# Mutations in a nanobody directed at a bacterial GAF domain protein

The target is a bacterial GAF domain-containing protein, and the binder is a 124-residue nanobody.

Target sequence: MTDFDDALQRLQALIQTGDVRGALAVLNARTGHRFTALYRFDDDVLRNVWFFDREQPEREAVEAMPVRASYCVFVRDRRATFRVDDADTDDRVADHPKRDQIRAYCGVPLLDDAGRMFGTVCHFDYRPLRISDENIALMEALAPLLQRYSANAGECEVDDAALALGEAACTSGPSANRPPLSAP

Starting nanobody: QVQLVESGGGLVQAGGSLKVSCAASGRTYNIYAMAWFRQAPGKEREFVSGIRRDGSTDYADSVKGRFTISRDNTKNTVSLQMDSLKPEDTAVYYCAAQDRSIAVLKYSALWDYWGQGTQVTVSS

Folding the sequences together gives this model.
Amino acid sequence: MTDFDDALQRLQALIQTGDVRGALAVLNARTGHRFTALYRFDDDVLRNVWFFDREQPEREAVEAMPVRASYCVFVRDRRATFRVDDADTDDRVADHPKRDQIRAYCGVPLLDDAGRMFGTVCHFDYRPLRISDENIALMEALAPLLQRYSANAGECEVDDAALALGEAACTSGPSANRPPLSAP
Amino acid sequence: QVQLVESGGGLVQAGGSLKVSCAASGRTYNIYAMAWFRQAPGKEREFVSGIRRDGSTDYADSVKGRFTISRDNTKNTVSLQMDSLKPEDTAVYYCAAQDRSIAVLKYSALWDYWGQGTQVTVSS
Repeated sequence: MTDFDDALQRLQALIQTGDVRGALAVLNARTGHRFTALYRFDDDVLRNVWFFDREQPEREAVEAMPVRASYCVFVRDRRATFRVDDADTDDRVADHPKRDQIRAYCGVPLLDDAGRMFGTVCHFDYRPLRISDENIALMEALAPLLQRYSANAGECEVDDAALALGEAACTSGPSANRPPLSAP
Repeated sequence: QVQLVESGGGLVQAGGSLKVSCAASGRTYNIYAMAWFRQAPGKEREFVSGIRRDGSTDYADSVKGRFTISRDNTKNTVSLQMDSLKPEDTAVYYCAAQDRSIAVLKYSALWDYWGQGTQVTVSS
């Protein structure tokens, strides 16, 4: 049993018990990145479902933003893992509004059973950082399982107000203590 | 779903060449990537080579320059041309496929579809 297999088994167990944020914290601890997050696409709005900040662990969510204002736009448009070790030297993000703030990023697509991309899971930081192939592979191996526990966020679309509707998905997890911003 | 059948294995002398092939059937239109793994007796299954839909390829260091992977998208077949074979290449060779994007091909946990394997034996 390799270290990869052990880590994957631990992460799978956390997710299967509904502790997705705990799984993100375990993934985060394996990297140098400050942030690990799971986002859902709601048309052109990126909504946070799960969030982990190693420097502020009590912070459980972030506000919605335009997809194009995040590097998750590249995961969506490519339908593939997108990694940036240093935004200053990556021409693909040279004109992106987050270039001067988010220096490192690695995002993995989340697909539903029909093959439609509904979100991302990602690591990112204000500093340039590399991510190992092993840690990318862990996110990619977990993506199908994260779909099952994150796909219920569609039931959180009880209105169109772009109100971080991930709160309804968040309300089924550790973020459940936040009231929904709107309900049908 | 996707079924994979390997063929072309056999016995070959060291320094020789052999080609193994893998035919995919079923819902093959979604296949993003295909790969070869191998497993020698008493060893863990290890990555050999992979090829993505766009034609990009990866190779394990131990086979670079000796093995060539190719894919025929119209027949959903992947082949591995193995030249300059060594006794340590002796293994069961398994075909694998994945119908979603994966950036890192070498981890067997990322592959959902597997063939039954074909034996390659390299005699000294």

The site is largely helical, comprising target F4, L8, D133, E134, I136, A137, E140, A141, A143 and P144, together with strand residues P109 and L111 and loop residues R79, A80 and T81. The nanobody meets it through CDR3, where all the mutations lie unless stated otherwise. Numbering is sequential along each chain and follows no antibody scheme.

All structures and binding outcomes here are computed predictions, not measurements. Each variant is compared with its parent, the best design up to that point.

## R to K at position 100, A to S at position 109

This variant shows greatly reduced predicted binding. In the parent, R100 hydrogen-bonds to the backbone of target E140 and rests against P144, while A109 grazes target F4 and L8. The variant cannot be placed reliably. Lysine keeps the charge but lacks arginine's reach and flat guanidinium group, which may matter, although the serine could also contribute.

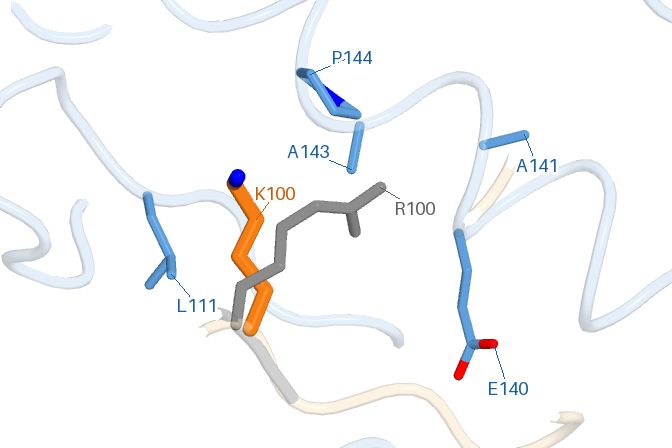
R to K at position 100 near target E140 and P144, with the old side chain gray, the new one orange and target residues blue. Dashes in these pictures mark polar contacts in a single prediction; some don't hold up in repeat predictions, and the text doesn't count them.

## V to D at position 104, Y to R at position 107

If these mutations are introduced, the predicted result is severe impairment. V104 sits against target D133, I136 and A137, and Y107 against target F4, E134 and A137. No dependable complex emerges for the variant, plausibly because charges replace two side chains covering partly nonpolar surface.

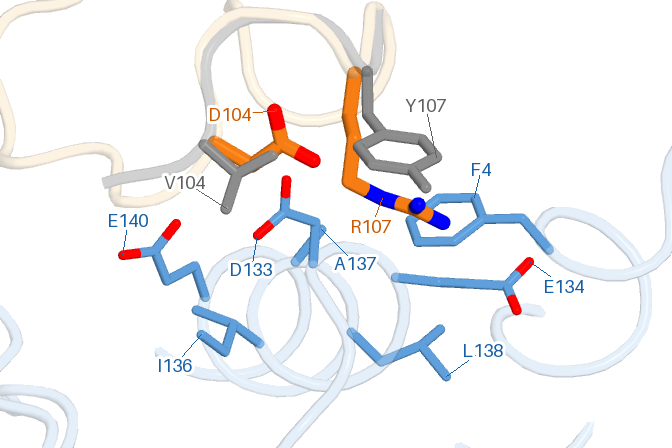
V to D at position 104 and Y to R at position 107, laid onto the parent's pose near target F4, D133 and A137.

## Y to N at position 107

Applied alone, this mutation yields a far looser binder in the model, with an uncertain position on the target. Asparagine is probably too small and polar to replace the ring lying across target F4, E134 and A137.

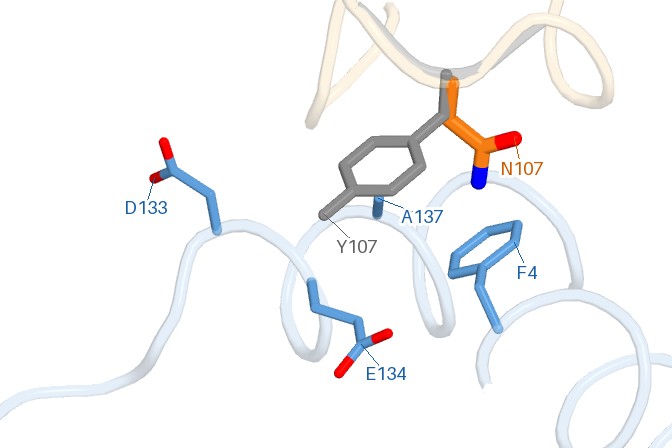
Y to N at position 107, laid onto the parent's pose near target F4, E134 and A137.

## A to L at position 103

Leucine here is expected to raise affinity, and the variant becomes the parent. It retains alanine's contact with target T81 and backbone hydrogen bond to target E140, and also reaches I136. Binder S101 gains a hydrogen bond to the backbone of target T81. The larger side chain likely buries hydrophobic surface that alanine leaves uncovered.

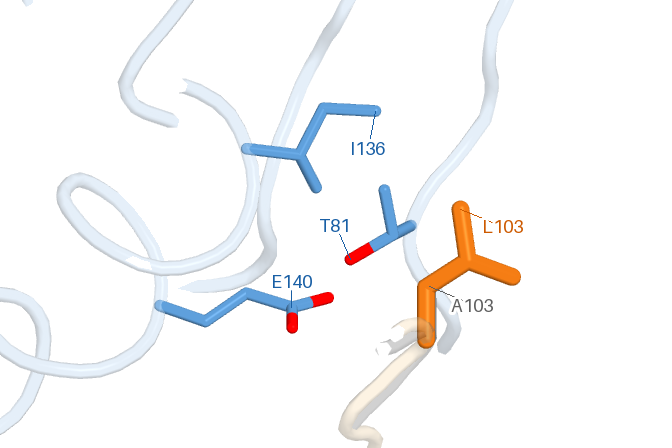
A to L at position 103, with target T81, I136 and E140.

## S to D at position 101, L to G at position 110

By the model's reckoning, this variant binds about as well as the parent, which is retained. D101 stays against target A80 and forms backbone-to-backbone hydrogen bonds with R79 and T81, while binder Y32 and D99 also engage target R79. However, G110 only brushes target A141, where leucine covered A137, E140 and A141, and binder R100 leaves target P144. Gains and losses may cancel.

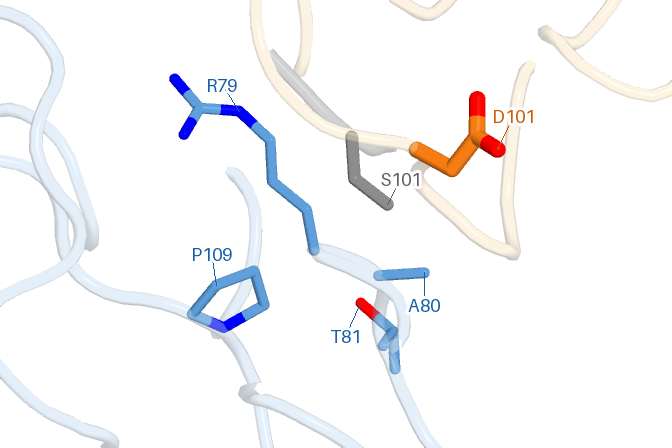
S to D at position 101, with target R79, A80 and T81.

## Y to N at position 32, D to Q at position 99

The predicted effect on binding is an improvement, and both mutations are carried forward. Neither position 32, in CDR1, nor position 99 touches the target consistently before or after. Binder V104 gains a backbone hydrogen bond to target E140, while S101 loses its bond to target T81. The benefit may be indirect, through loop shape or the removal of a negative charge near an acidic site.

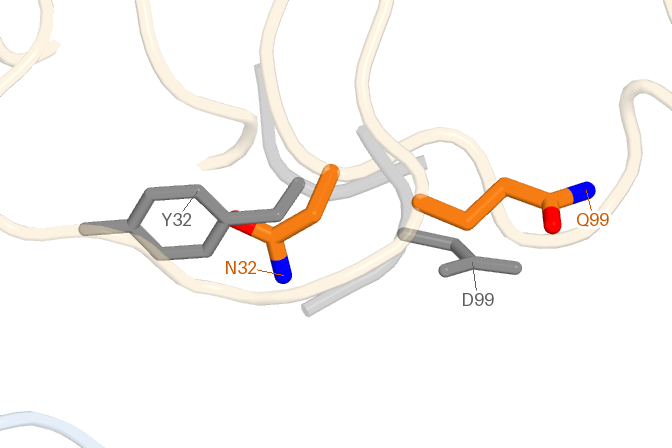
Y to N at position 32 and D to Q at position 99, with no target residue close enough to draw.

## R to K at position 100, L to Y at position 103

This variant shows sharply reduced binding in the model. K100 keeps the contact that arginine makes with target L111 in this parent, but loses P144 and the bond to the E140 backbone. Y103 preserves leucine's contacts and adds a hydrogen bond to target R83. Binder I102 and V104 both lose their hold on target E140, suggesting a wider loosening of the loop.

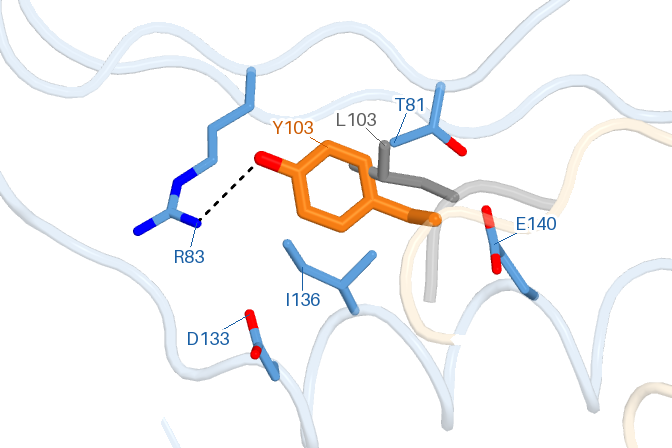
L to Y at position 103, with target T81, R83 and I136.

## S to D at position 101, Y to G at position 107

With this pair introduced, the computed verdict is heavy impairment, and no trustworthy binding mode is found. S101 only skims target R79 and A80, whereas Y107 covers target F4, E134 and A137. Since D101 was tolerated in an earlier pairing, removal of the ring is the likelier cause.

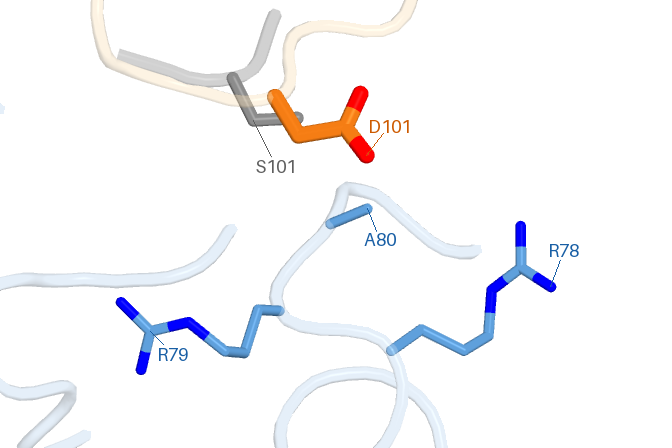
S to D at position 101, with target R78, R79 and A80.

## S to D at position 101, I to K at position 102

These mutations yield a much looser predicted binder. D101 scarcely reaches target A80, and K102 lies against target E140 as isoleucine did, without forming a salt bridge. Binder R100 loses its links to target E140 and P144, so the new charges may disturb their neighbour.

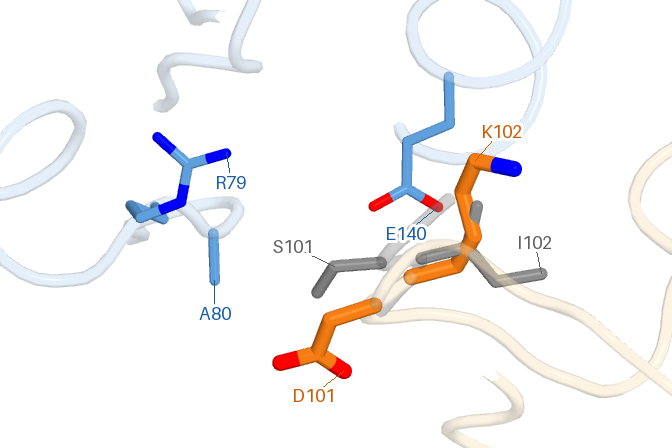
S to D at position 101 and I to K at position 102, with target R79, A80 and E140.

## R to Q at position 100, I to V at position 102

This pair is expected to lower affinity greatly. V102 still touches target E140. Q100 keeps target L111 and hydrogen-bonds to Q147, but gives up P144 and the E140 backbone. The new bond appears to be a poor substitute for arginine's, though the smaller valine may share responsibility.

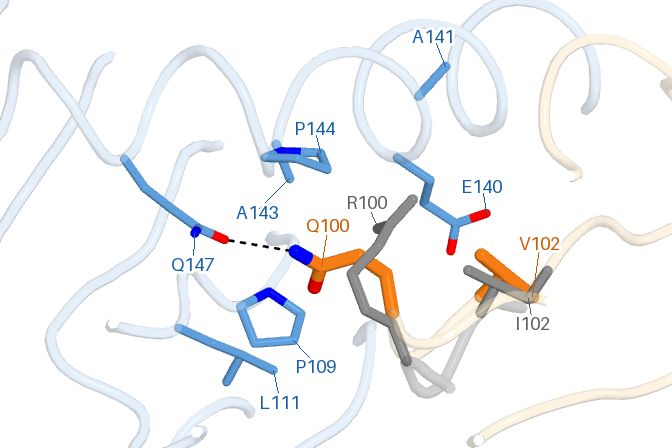
R to Q at position 100 and I to V at position 102, with target E140, P144 and Q147.

## L to I at position 103, V to E at position 104

The model rates this variant a far weaker binder than the parent. I103 shifts from target T81 toward D133, A137 and E140, keeping I136. E104 forfeits valine's contacts and brings a negative charge close to target D133, while binder framework residue E44 approaches target D5. Repulsion is a likely contributor.

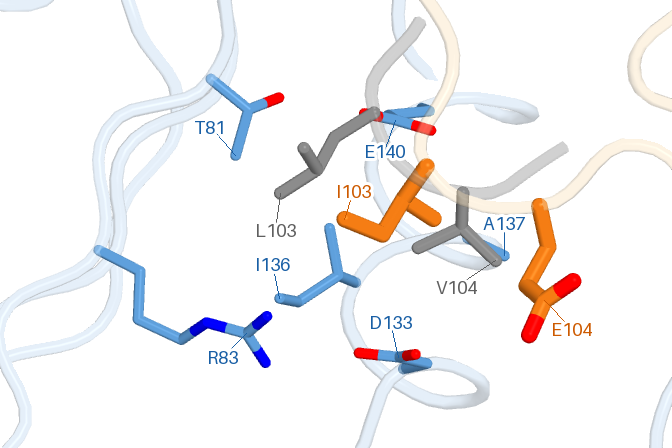
L to I at position 103 and V to E at position 104, with target T81, D133 and I136.

## S to P at position 101, I to L at position 102

Judged against the parent, the computed effect is an improvement, and both mutations are kept. P101 settles against target R79 and A80, which serine hardly reached, and L102 maintains the contact with target E140. Proline may both fill space and stiffen the loop, but its share cannot be separated from leucine's.

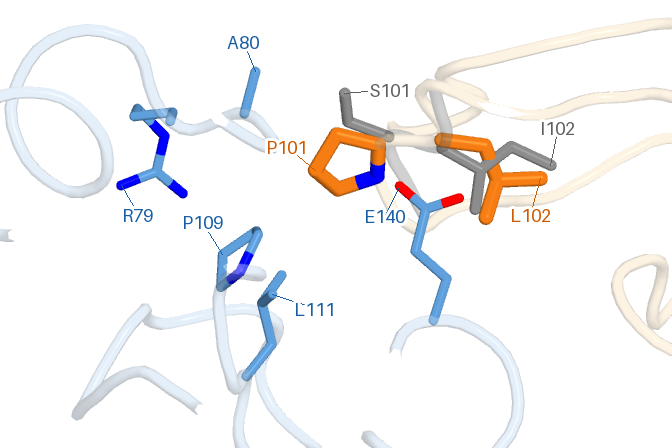
S to P at position 101 and I to L at position 102, with target R79, A80 and E140.

## K to Y at position 106, Y to F at position 107

This variant shows much poorer predicted binding. K106 has no stable contact, whereas Y106 rests on target D133 and hydrogen-bonds to it. F107 keeps tyrosine's contacts with target F4, E134 and A137. The contacts do not explain the decline; the lost positive charge or the hydroxyl lost from position 107 might.

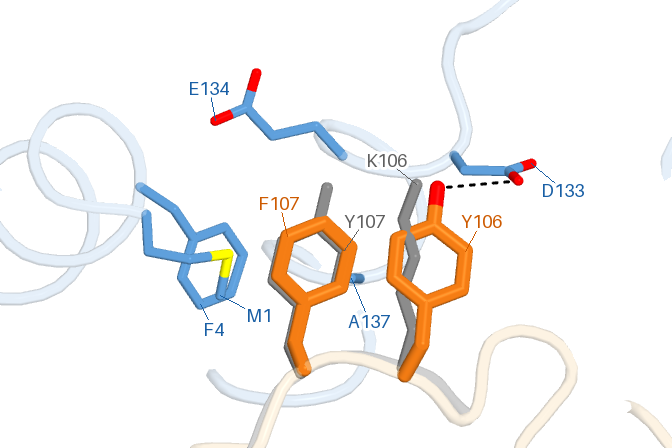
K to Y at position 106 and Y to F at position 107, with target F4, D133 and E134.

## L to N at position 102, V to D at position 104

Introducing this pair severely impairs modelled binding and leaves the complex uncertain. Polar groups replace the leucine against target E140 and the valine against target D133, I136 and A137. Aspartate would probably be both costly to bury and repelled by the acidic helix.

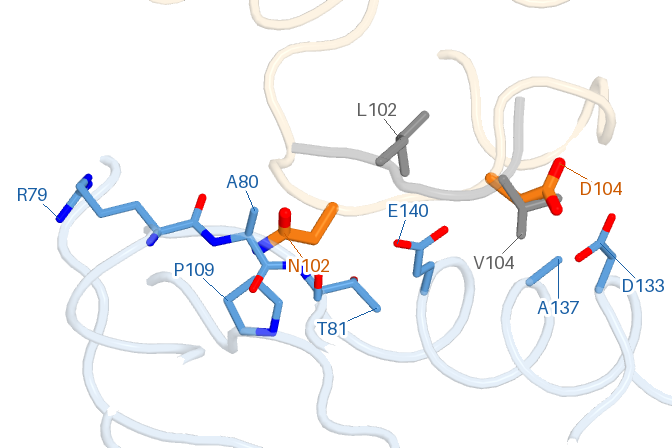
L to N at position 102 and V to D at position 104, laid onto the parent's pose near target D133, A137 and E140.

## K to S at position 106, Y to T at position 107

The result is a far looser binder in the prediction. Like lysine, S106 makes no lasting contact. T107 reaches target F4 but loses E134 and A137, consistent with a need for a broad ring, although the lysine's charge is again removed too.

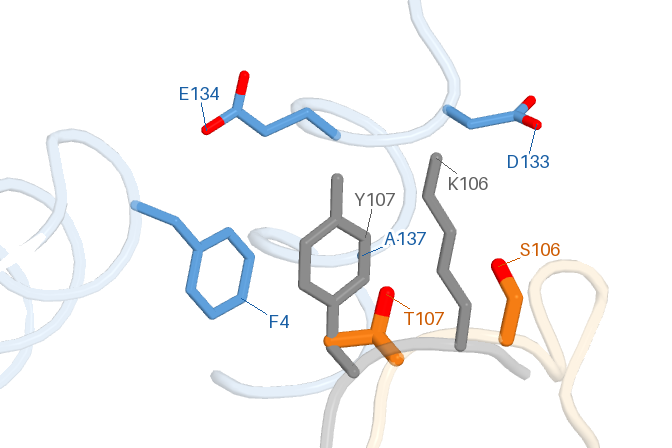
K to S at position 106 and Y to T at position 107, with target F4, E134 and A137.

## L to G at position 103, V to F at position 104

These mutations are expected to lower affinity sharply, and the variant has no reliable placement. Glycine removes the side chain bridging target T81 and I136, while phenylalanine may be too bulky for valine's place against target A137.

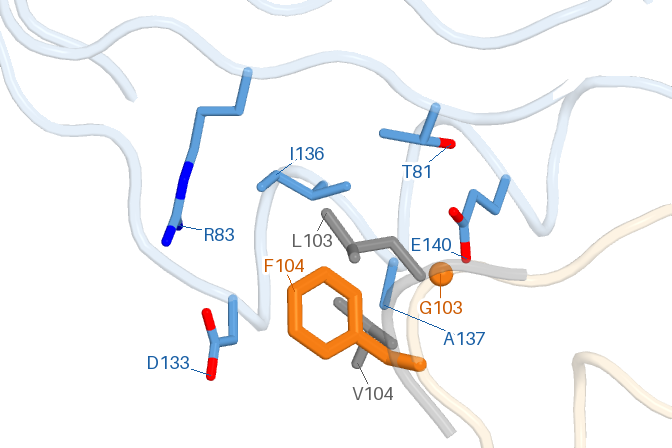
L to G at position 103 and V to F at position 104, with target T81, I136 and A137.

## L to Y at position 103

In the model, this variant is about as good a binder as the parent, so leucine stays. Tyrosine reproduces the contacts with target T81 and I136 and the backbone bond to E140. This tolerance points to K100 as the problem in the earlier pairing with Y103, although the parent then differed.

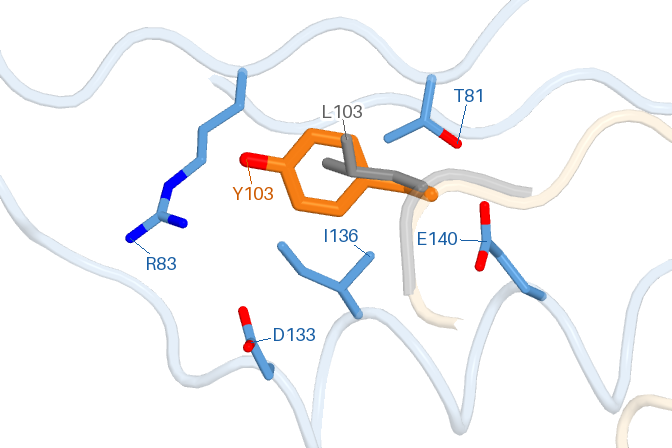
L to Y at position 103, with target T81, I136 and E140.

## V to P at position 104, L to Y at position 110

The predicted effect is a large reduction in binding, with no credible complex. Proline lacks the backbone NH with which V104 presumably bonds to target E140. Tyrosine may also crowd target A137, E140 and A141, where leucine fits.

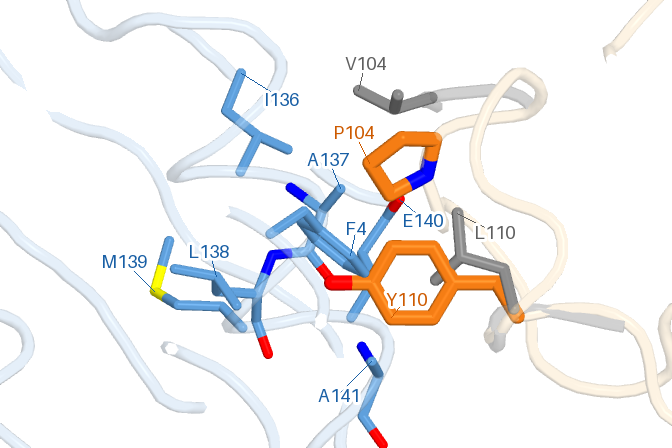
V to P at position 104 and L to Y at position 110, laid onto the parent's pose near target A137, E140 and A141.

## The resulting design and what the target favors

The best design carries N32, Q99, P101, L102 and L103. It is predicted to bind far better than the starting nanobody, through a confidently modelled interface.

Final sequence: QVQLVESGGGLVQAGGSLKVSCAASGRTYNINAMAWFRQAPGKEREFVSGIRRDGSTDYADSVKGRFTISRDNTKNTVSLQMDSLKPEDTAVYYCAAQQRPLLVLKYSALWDYWGQGTQVTVSS

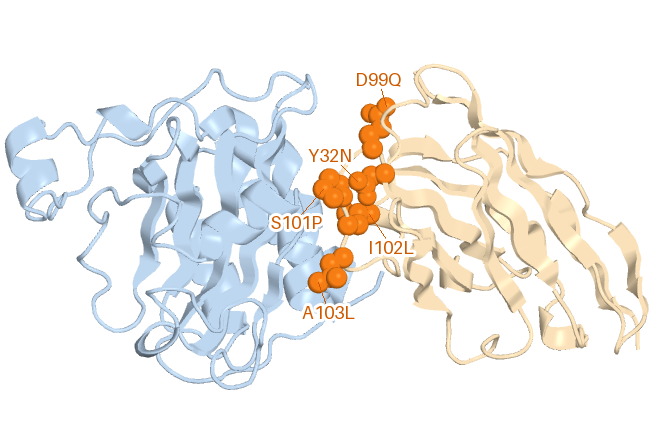
The whole final complex, with the target pale blue, the binder pale orange and the side chains that differ from the start as orange spheres.

The predictions favor a largely hydrophobic CDR3 gathered around target E140, which hydrogen-bonds to the backbone of binder positions 103 and 104. They favor arginine at position 100 to reach the target E140 backbone and P144, proline at 101 against target R79 and A80, and leucine at 102 against target E140. Position 103 suits a large side chain, leucine or tyrosine, spanning target T81 and I136. Position 104 suits compact valine, and 107 suits tyrosine across target F4, E134 and A137. Leucine at 110 covers target A137 and A141, though glycine is tolerated alongside D101.

The predictions argue against replacing R100, shrinking Y107, or putting acidic, bulky or proline residues at 104. Of these cautions, only the one at 107 rests on an isolated mutation; the others are inferred from pairs.